Biochemist: The site's most distinctive residue is a phenylalanine near the C terminus, on a helix rich in charged side chains. The target is a DUF1367 family protein from Pseudomonadota, possibly one domain of it.

Target: MDIMLVKTPGGALAPVDAEAREMVDKLKLGQGIQASVRRARNVRFHRKGMALFRLAYDVWEPLTPLEYKGLPVAKDFERFRKDMTILAGFYKAVYNARGEVRLEAESLRFSSMSEERFEEVFNAVLNVVWSRVLKAAGYASVEDVEEVIEELLRFDQ

Starting minibinder: MDLRELAKELLKARREGKSGSELFKKYGVPVKAKYEIAAVYARSKNASDEEIIEAIYEVLKAYE

How do they meet?

Structural biologist: Every structure and outcome here is a computed prediction, with no experiment behind it. That phenylalanine, target Phe155, contacts binder Phe24, Ala38 and Tyr41. Binder Tyr35 lies against target Leu55, Asp58, Val59 and Leu152, while binder Arg14 and Lys32 form salt bridges to target Glu151 and Glu61.

Biochemist: With this binder as the template, how does R14I+S19G+A42V fare?

Structural biologist: It is inferior by the score. In the first helix, Ile14 reaches target Phe155 but cannot keep the Glu151 salt bridge. Loop residue Gly19 gains a backbone hydrogen bond to target Gln157, and Val42 adds contact with Glu151. Links to target Glu61 and Asp58 disappear, so the polar losses may outweigh the gains.

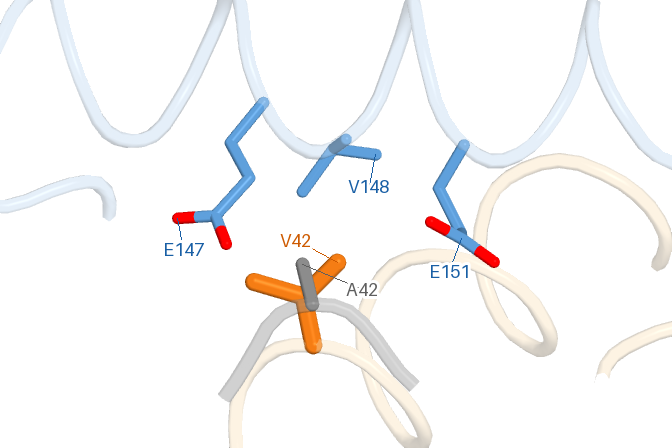
A42V beside target Glu147, Val148 and Glu151, with the old side chain gray, the new orange and target residues blue. In every panel, a dashed line is a polar contact in that particular model; the discussion ignores those that don't recur across predictions.

Biochemist: What about A39V, in the third helix?

Structural biologist: By the score, it is inferior. Alanine only grazes target Val148, whereas valine rests against it and Tyr139. The added contact doesn't explain the decline.

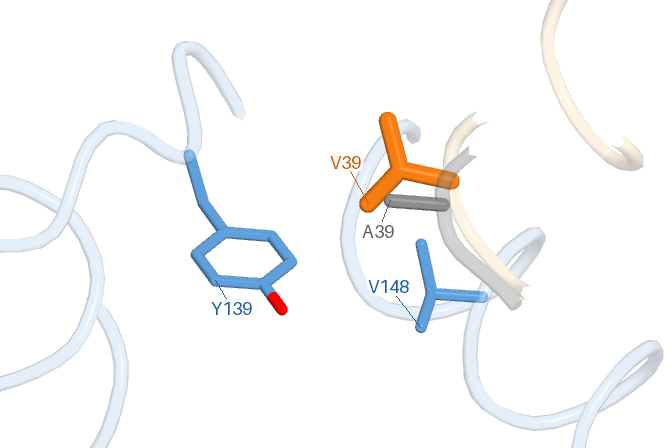
A39V with target Tyr139 and Val148.

Biochemist: And S21K+K34I+Y41F?

Structural biologist: This candidate is superior by the score and becomes the template. Lys21, in the second helix, and Ile34, in the third, turn glancing contacts into packing on target Gln157 and Asp156, respectively. Phe41 keeps tyrosine's partners, target Glu151 and Phe155. Binder Leu10, Ala13 and Arg14 now meet Phe155 as Ala38 leaves it. Better enclosure of that ring may help, though no substitution can be credited alone.

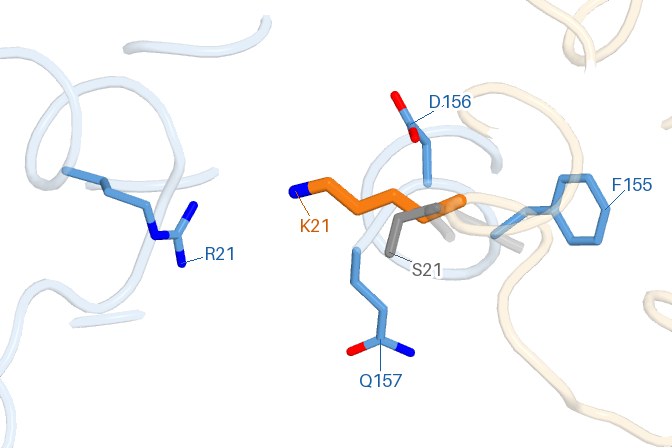
S21K with target Arg21, Phe155, Asp156 and Gln157.

Biochemist: What does L10A+F24Y+F41W do?

Structural biologist: It is far inferior by the score. Trp41 retains the old contacts, but positions 10 and 24 lose their hold on target Phe155, as does binder Ala13. A shortened side chain and enlarged rings probably fit it poorly.

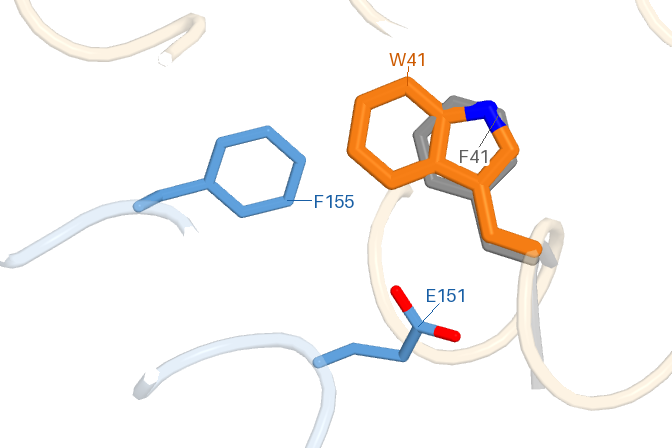
F41W with target Glu151 and Phe155.

Biochemist: How about A13N+R14A+K32L?

Structural biologist: The score puts it far below the template. Asn13 and Ala14 make no lasting target contact, and Leu32 swaps the Glu61 salt bridge for packing on target Val59. Removing two charge pairs could be costly on this acidic surface.

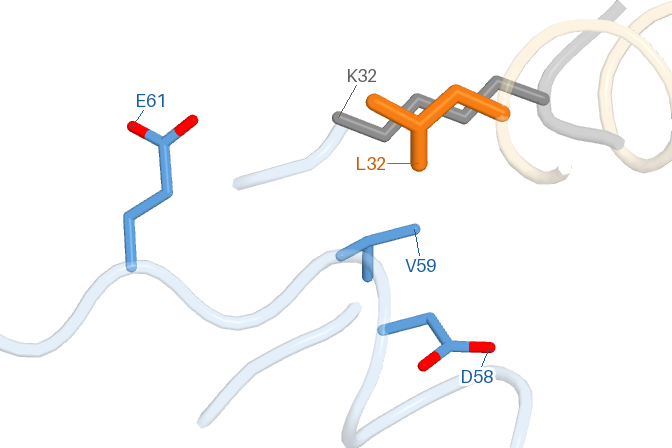
K32L with target Asp58, Val59 and Glu61.

Biochemist: And R14E+K32Y+A38L?

Structural biologist: It is greatly inferior by the score, with no reliable placement on the target. The same two salt-bridging side chains are gone, and leucine may crowd target Leu152, where binder Ala38 sits.

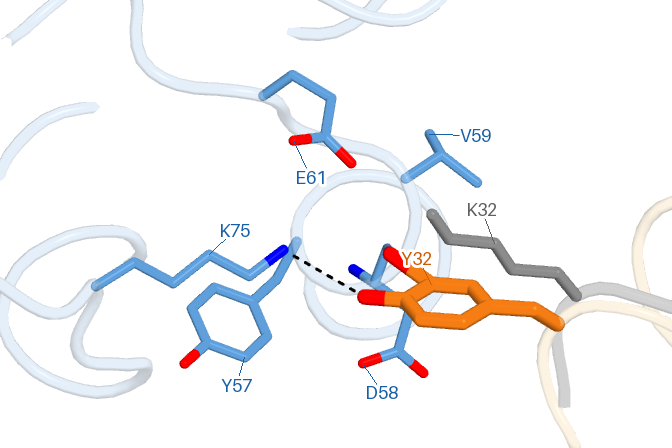
K32Y with target Tyr57, Asp58, Val59, Glu61 and Lys75.

Biochemist: What happens with A38K alone?

Structural biologist: That is far inferior by the score. Lysine keeps target Leu152 and adds Glu151, but binder Leu10, Ala13 and Gly20 lose their contacts with Phe155. A long, charged side chain seems to disturb this hydrophobic spot.

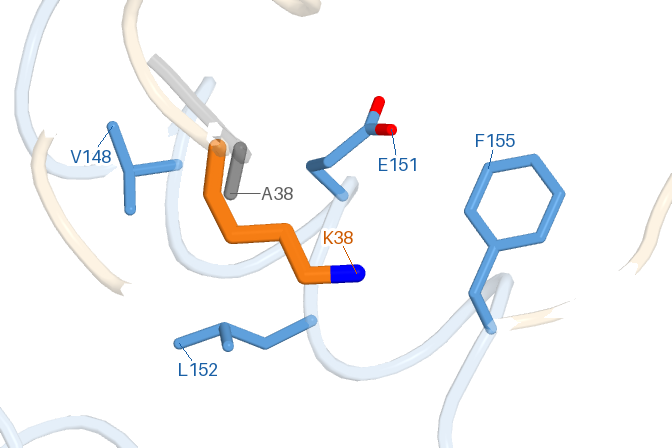
A38K with target Val148, Glu151, Leu152 and Phe155.

Biochemist: How does L10H+K32R+R43I compare?

Structural biologist: By the score it is much inferior, and its pose is uncertain. Arg32 preserves the charge, but histidine is more polar than the leucine touching target Phe155, and Ile43 cannot replace arginine's salt bridge to target Asp144. Any of the three might contribute.

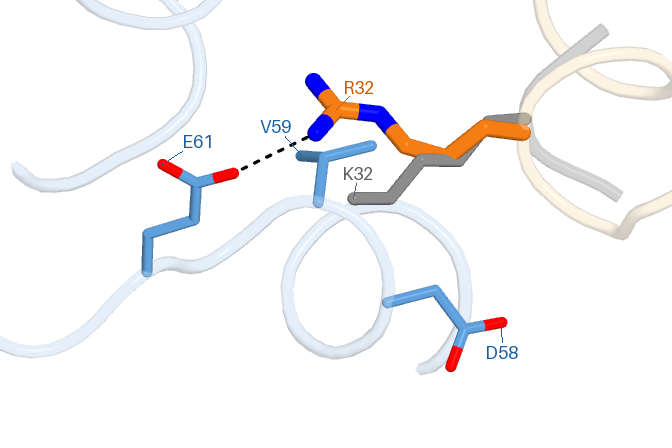
K32R with target Asp58, Val59 and Glu61.

Biochemist: And L10A+A13V+G20N?

Structural biologist: The candidate is inferior by the score. Positions 10 and 13 let go of target Phe155, and Asn20 merely brushes it, without glycine's backbone hydrogen bond. Binder Ser19, Ile34 and Ala38 pick up the ring, apparently without compensating.

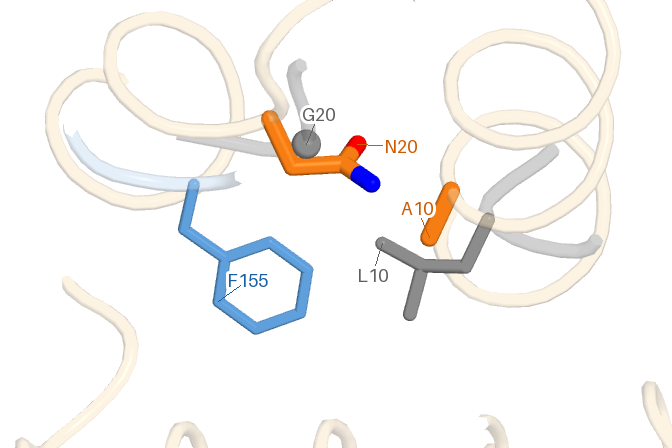
G20N and L10A with target Phe155.

Biochemist: What of A13K+R14L+A38Y?

Structural biologist: It is far inferior by the score and finds no dependable pose. Two alanines that touch target Phe155 and Leu152 become bulky, which suggests crowding, and the Glu151 salt bridge is no longer possible.

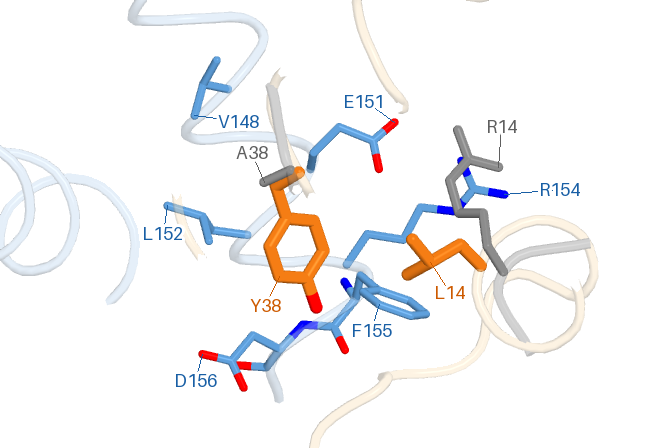
A38Y and R14L laid onto the template's pose, with target Val148, Glu151, Leu152, Arg154, Phe155 and Asp156.

Biochemist: Where does R14Y+K26G+Y35L land?

Structural biologist: It is inferior to the template by the score. Tyr14 trades the salt bridge for a hydrogen bond to target Glu151, and position 26 has no steady contact before or after. Leu35 keeps target Leu55 and Leu152 and gains Arg154's distant neighbor on the other helix, Arg54, but cannot hydrogen-bond to Asp58. Binder Lys32 also loses Glu61, so this side of the interface may be less well anchored.

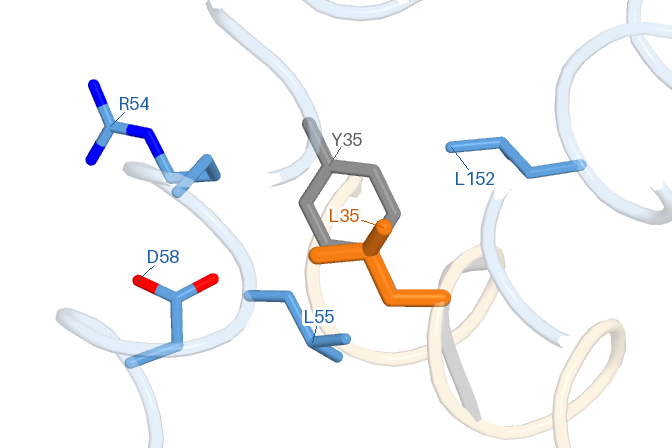
Y35L with target Arg54, Leu55, Asp58 and Leu152, the old binder laid onto the new pose.

Biochemist: And L10T+S19E+F41I?

Structural biologist: The score rates it inferior. Thr10 and Ile41 keep their predecessors' partners, but Glu19 lacks serine's hydrogen bond to the backbone of target Phe155. Binder Gly20 loses its bond there too, perhaps loosening the grip on the target's tail.

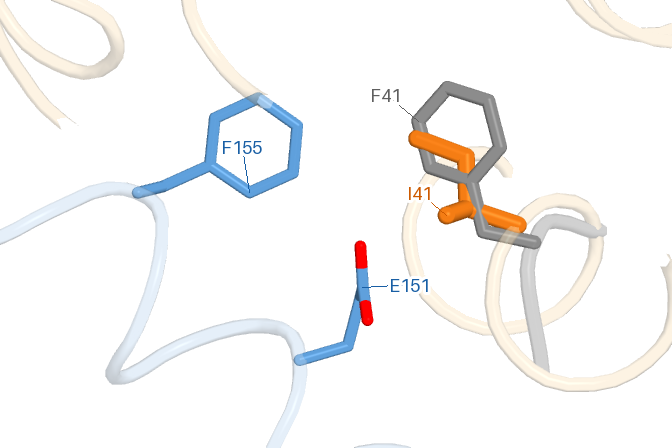
F41I with target Glu151 and Phe155.

Biochemist: What does R14E do by itself?

Structural biologist: It proves inferior by the score. The charge relationships reverse: glutamate pairs with target Arg154 but sits near the like charge of Glu151. Several binder contacts with Phe155 also rearrange. Complementing Glu151 appears to be the better choice.

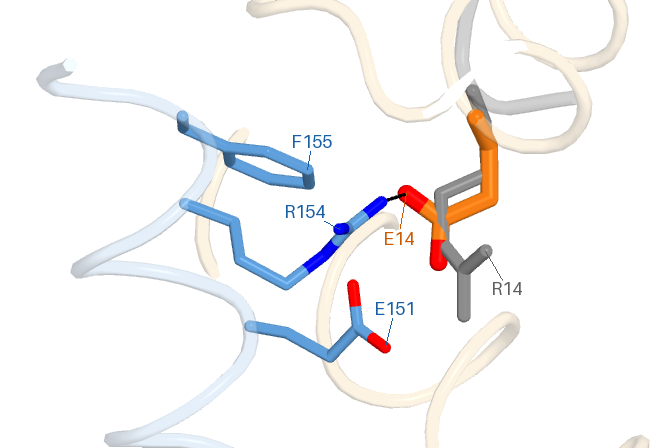
R14E with target Glu151, Arg154 and Phe155.

Biochemist: And within L10W+R14E+I34N?

Structural biologist: That combination is far inferior by the score. Glu14 shows the same reversal, Trp10 loses leucine's contact with target Phe155, and Asn34 leaves Asp156, only skimming Leu152. The drop exceeds that of R14E alone, implicating one or both added substitutions.

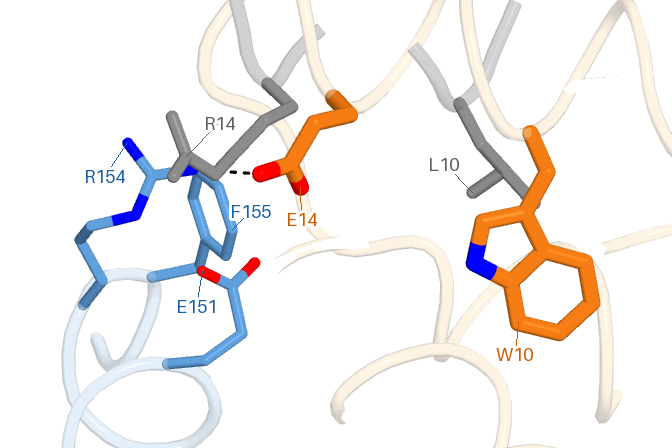
R14E and L10W with target Glu151, Arg154 and Phe155.

Biochemist: How about R14W?

Structural biologist: It is about level by the score, so the template stays. Tryptophan hydrogen-bonds to target Glu151 and still touches Phe155, without a positive charge beside Arg154. A large hydrogen-bond donor can apparently stand in for the salt bridge.

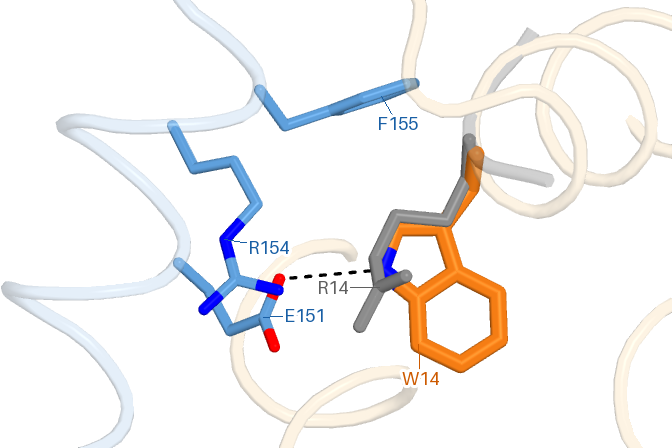
R14W with target Glu151, Arg154 and Phe155.

Biochemist: And Y35F?

Structural biologist: By the score, this candidate is inferior. The ring keeps target Leu55 and Leu152 and gains Ala51 and Arg54, but the Asp58 hydrogen bond goes, along with binder Lys32's bridge to Glu61. Leu35 shows the same losses, suggesting that tyrosine's hydroxyl helps set the binder's position.

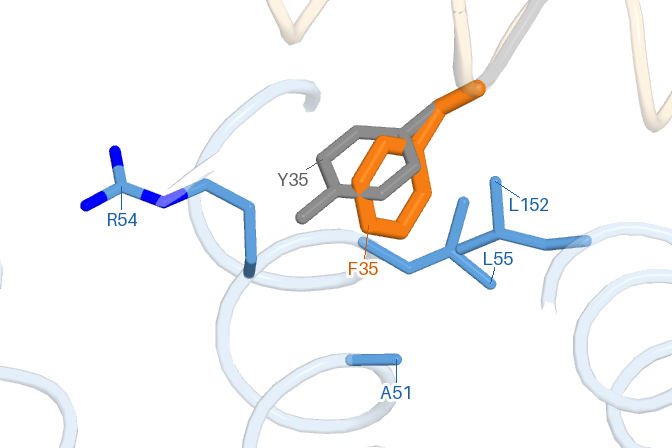
Y35F with target Ala51, Arg54, Leu55 and Leu152, the old binder laid onto the new pose.

Biochemist: What comes of G20W+F24K+A38G?

Structural biologist: It is greatly inferior by the score, with no trustworthy pose to inspect. Beside target Phe155, a glycine becomes bulky and an aromatic becomes charged. Gly38 also removes the methyl against target Leu152 and may weaken its own helix.

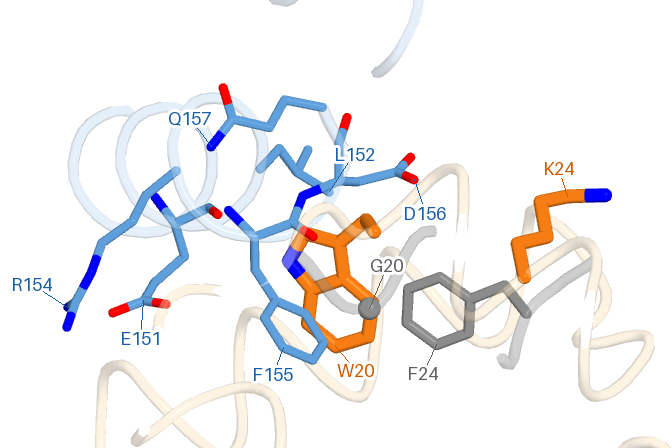
G20W and F24K laid onto the template's pose, with target Glu151, Leu152, Arg154, Phe155, Asp156 and Gln157.

Biochemist: And A13G+I34L+F41Q?

Structural biologist: The score finds it far inferior, and the placement is unresolved. Leu34 is a modest change beside target Asp156, but Gly13 and polar Gln41 strip away nonpolar surface that meets Phe155, a plausible cause.

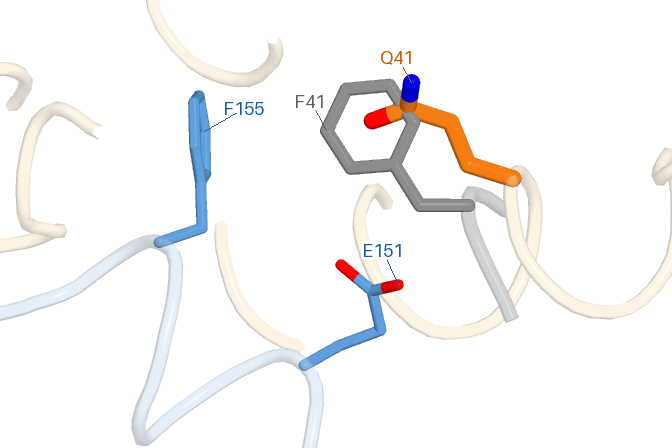
F41Q laid onto the template's pose, with target Glu151 and Phe155.

Biochemist: What about G20S?

Structural biologist: It is superior by the score and becomes the template. Serine keeps the backbone hydrogen bond to target Phe155 and adds packing, while binder Lys21 gains another backbone bond to it. Binder Ile34 and Ala38 take over contact with the ring from Leu10, Ala13 and Arg14. Similar shifts occur in inferior candidates, so the gain more likely comes from serine's snug fit and the extra bond.

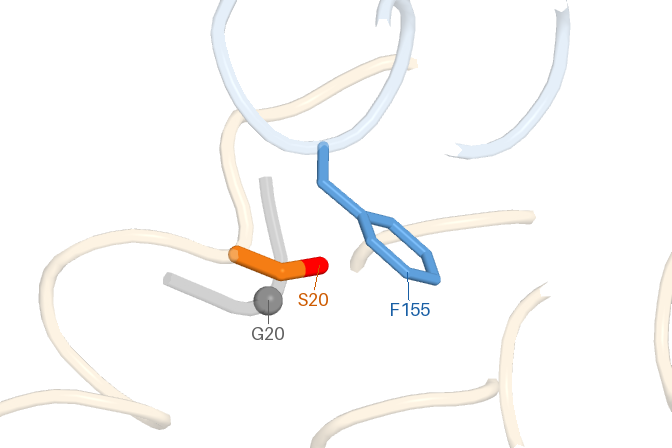
G20S with target Phe155.

Biochemist: Which design is best overall?

Structural biologist: This one, carrying G20S+S21K+K34I+Y41F. It is far superior to the start by the score, and its interface is predicted with confidence.

Final binder: MDLRELAKELLKARREGKSSKELFKKYGVPVKAIYEIAAVFARSKNASDEEIIEAIYEVLKAYE

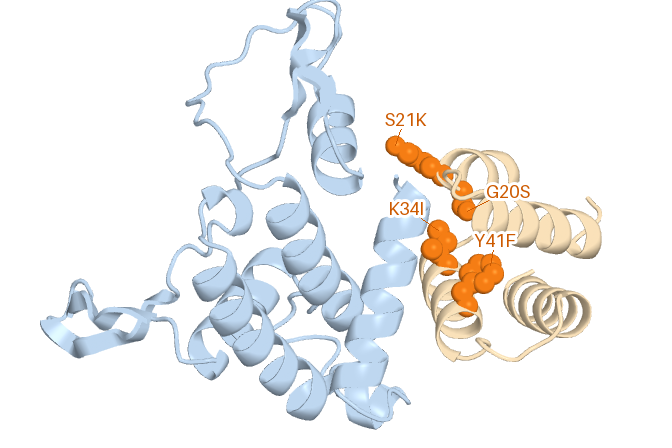
The final complex, target pale blue and binder pale orange, with side chains that differ from the start as orange spheres.

Biochemist: So what does this target want from a binder?

Structural biologist: The predictions favor enclosing target Phe155 with binder Phe24, Ile34, Ala38 and Phe41, while positions 19 to 21 hydrogen-bond to its backbone, with a small serine at 20. They favor tyrosine at 35, combining packing on target Leu55 and Leu152 with a bond to Asp58. Position 14 suits arginine or tryptophan facing target Glu151, and binder Lys32 and Arg43 complement Glu61 and Asp144, though neither is varied alone.

They disfavor lysine, and probably other bulky residues, at 38, as well as valine at 39, glutamate at 14 and loss of the hydroxyl at 35. Less certainly, since these substitutions come in combinations, they argue against polar or oversized replacements for the nonpolar residues around target Phe155.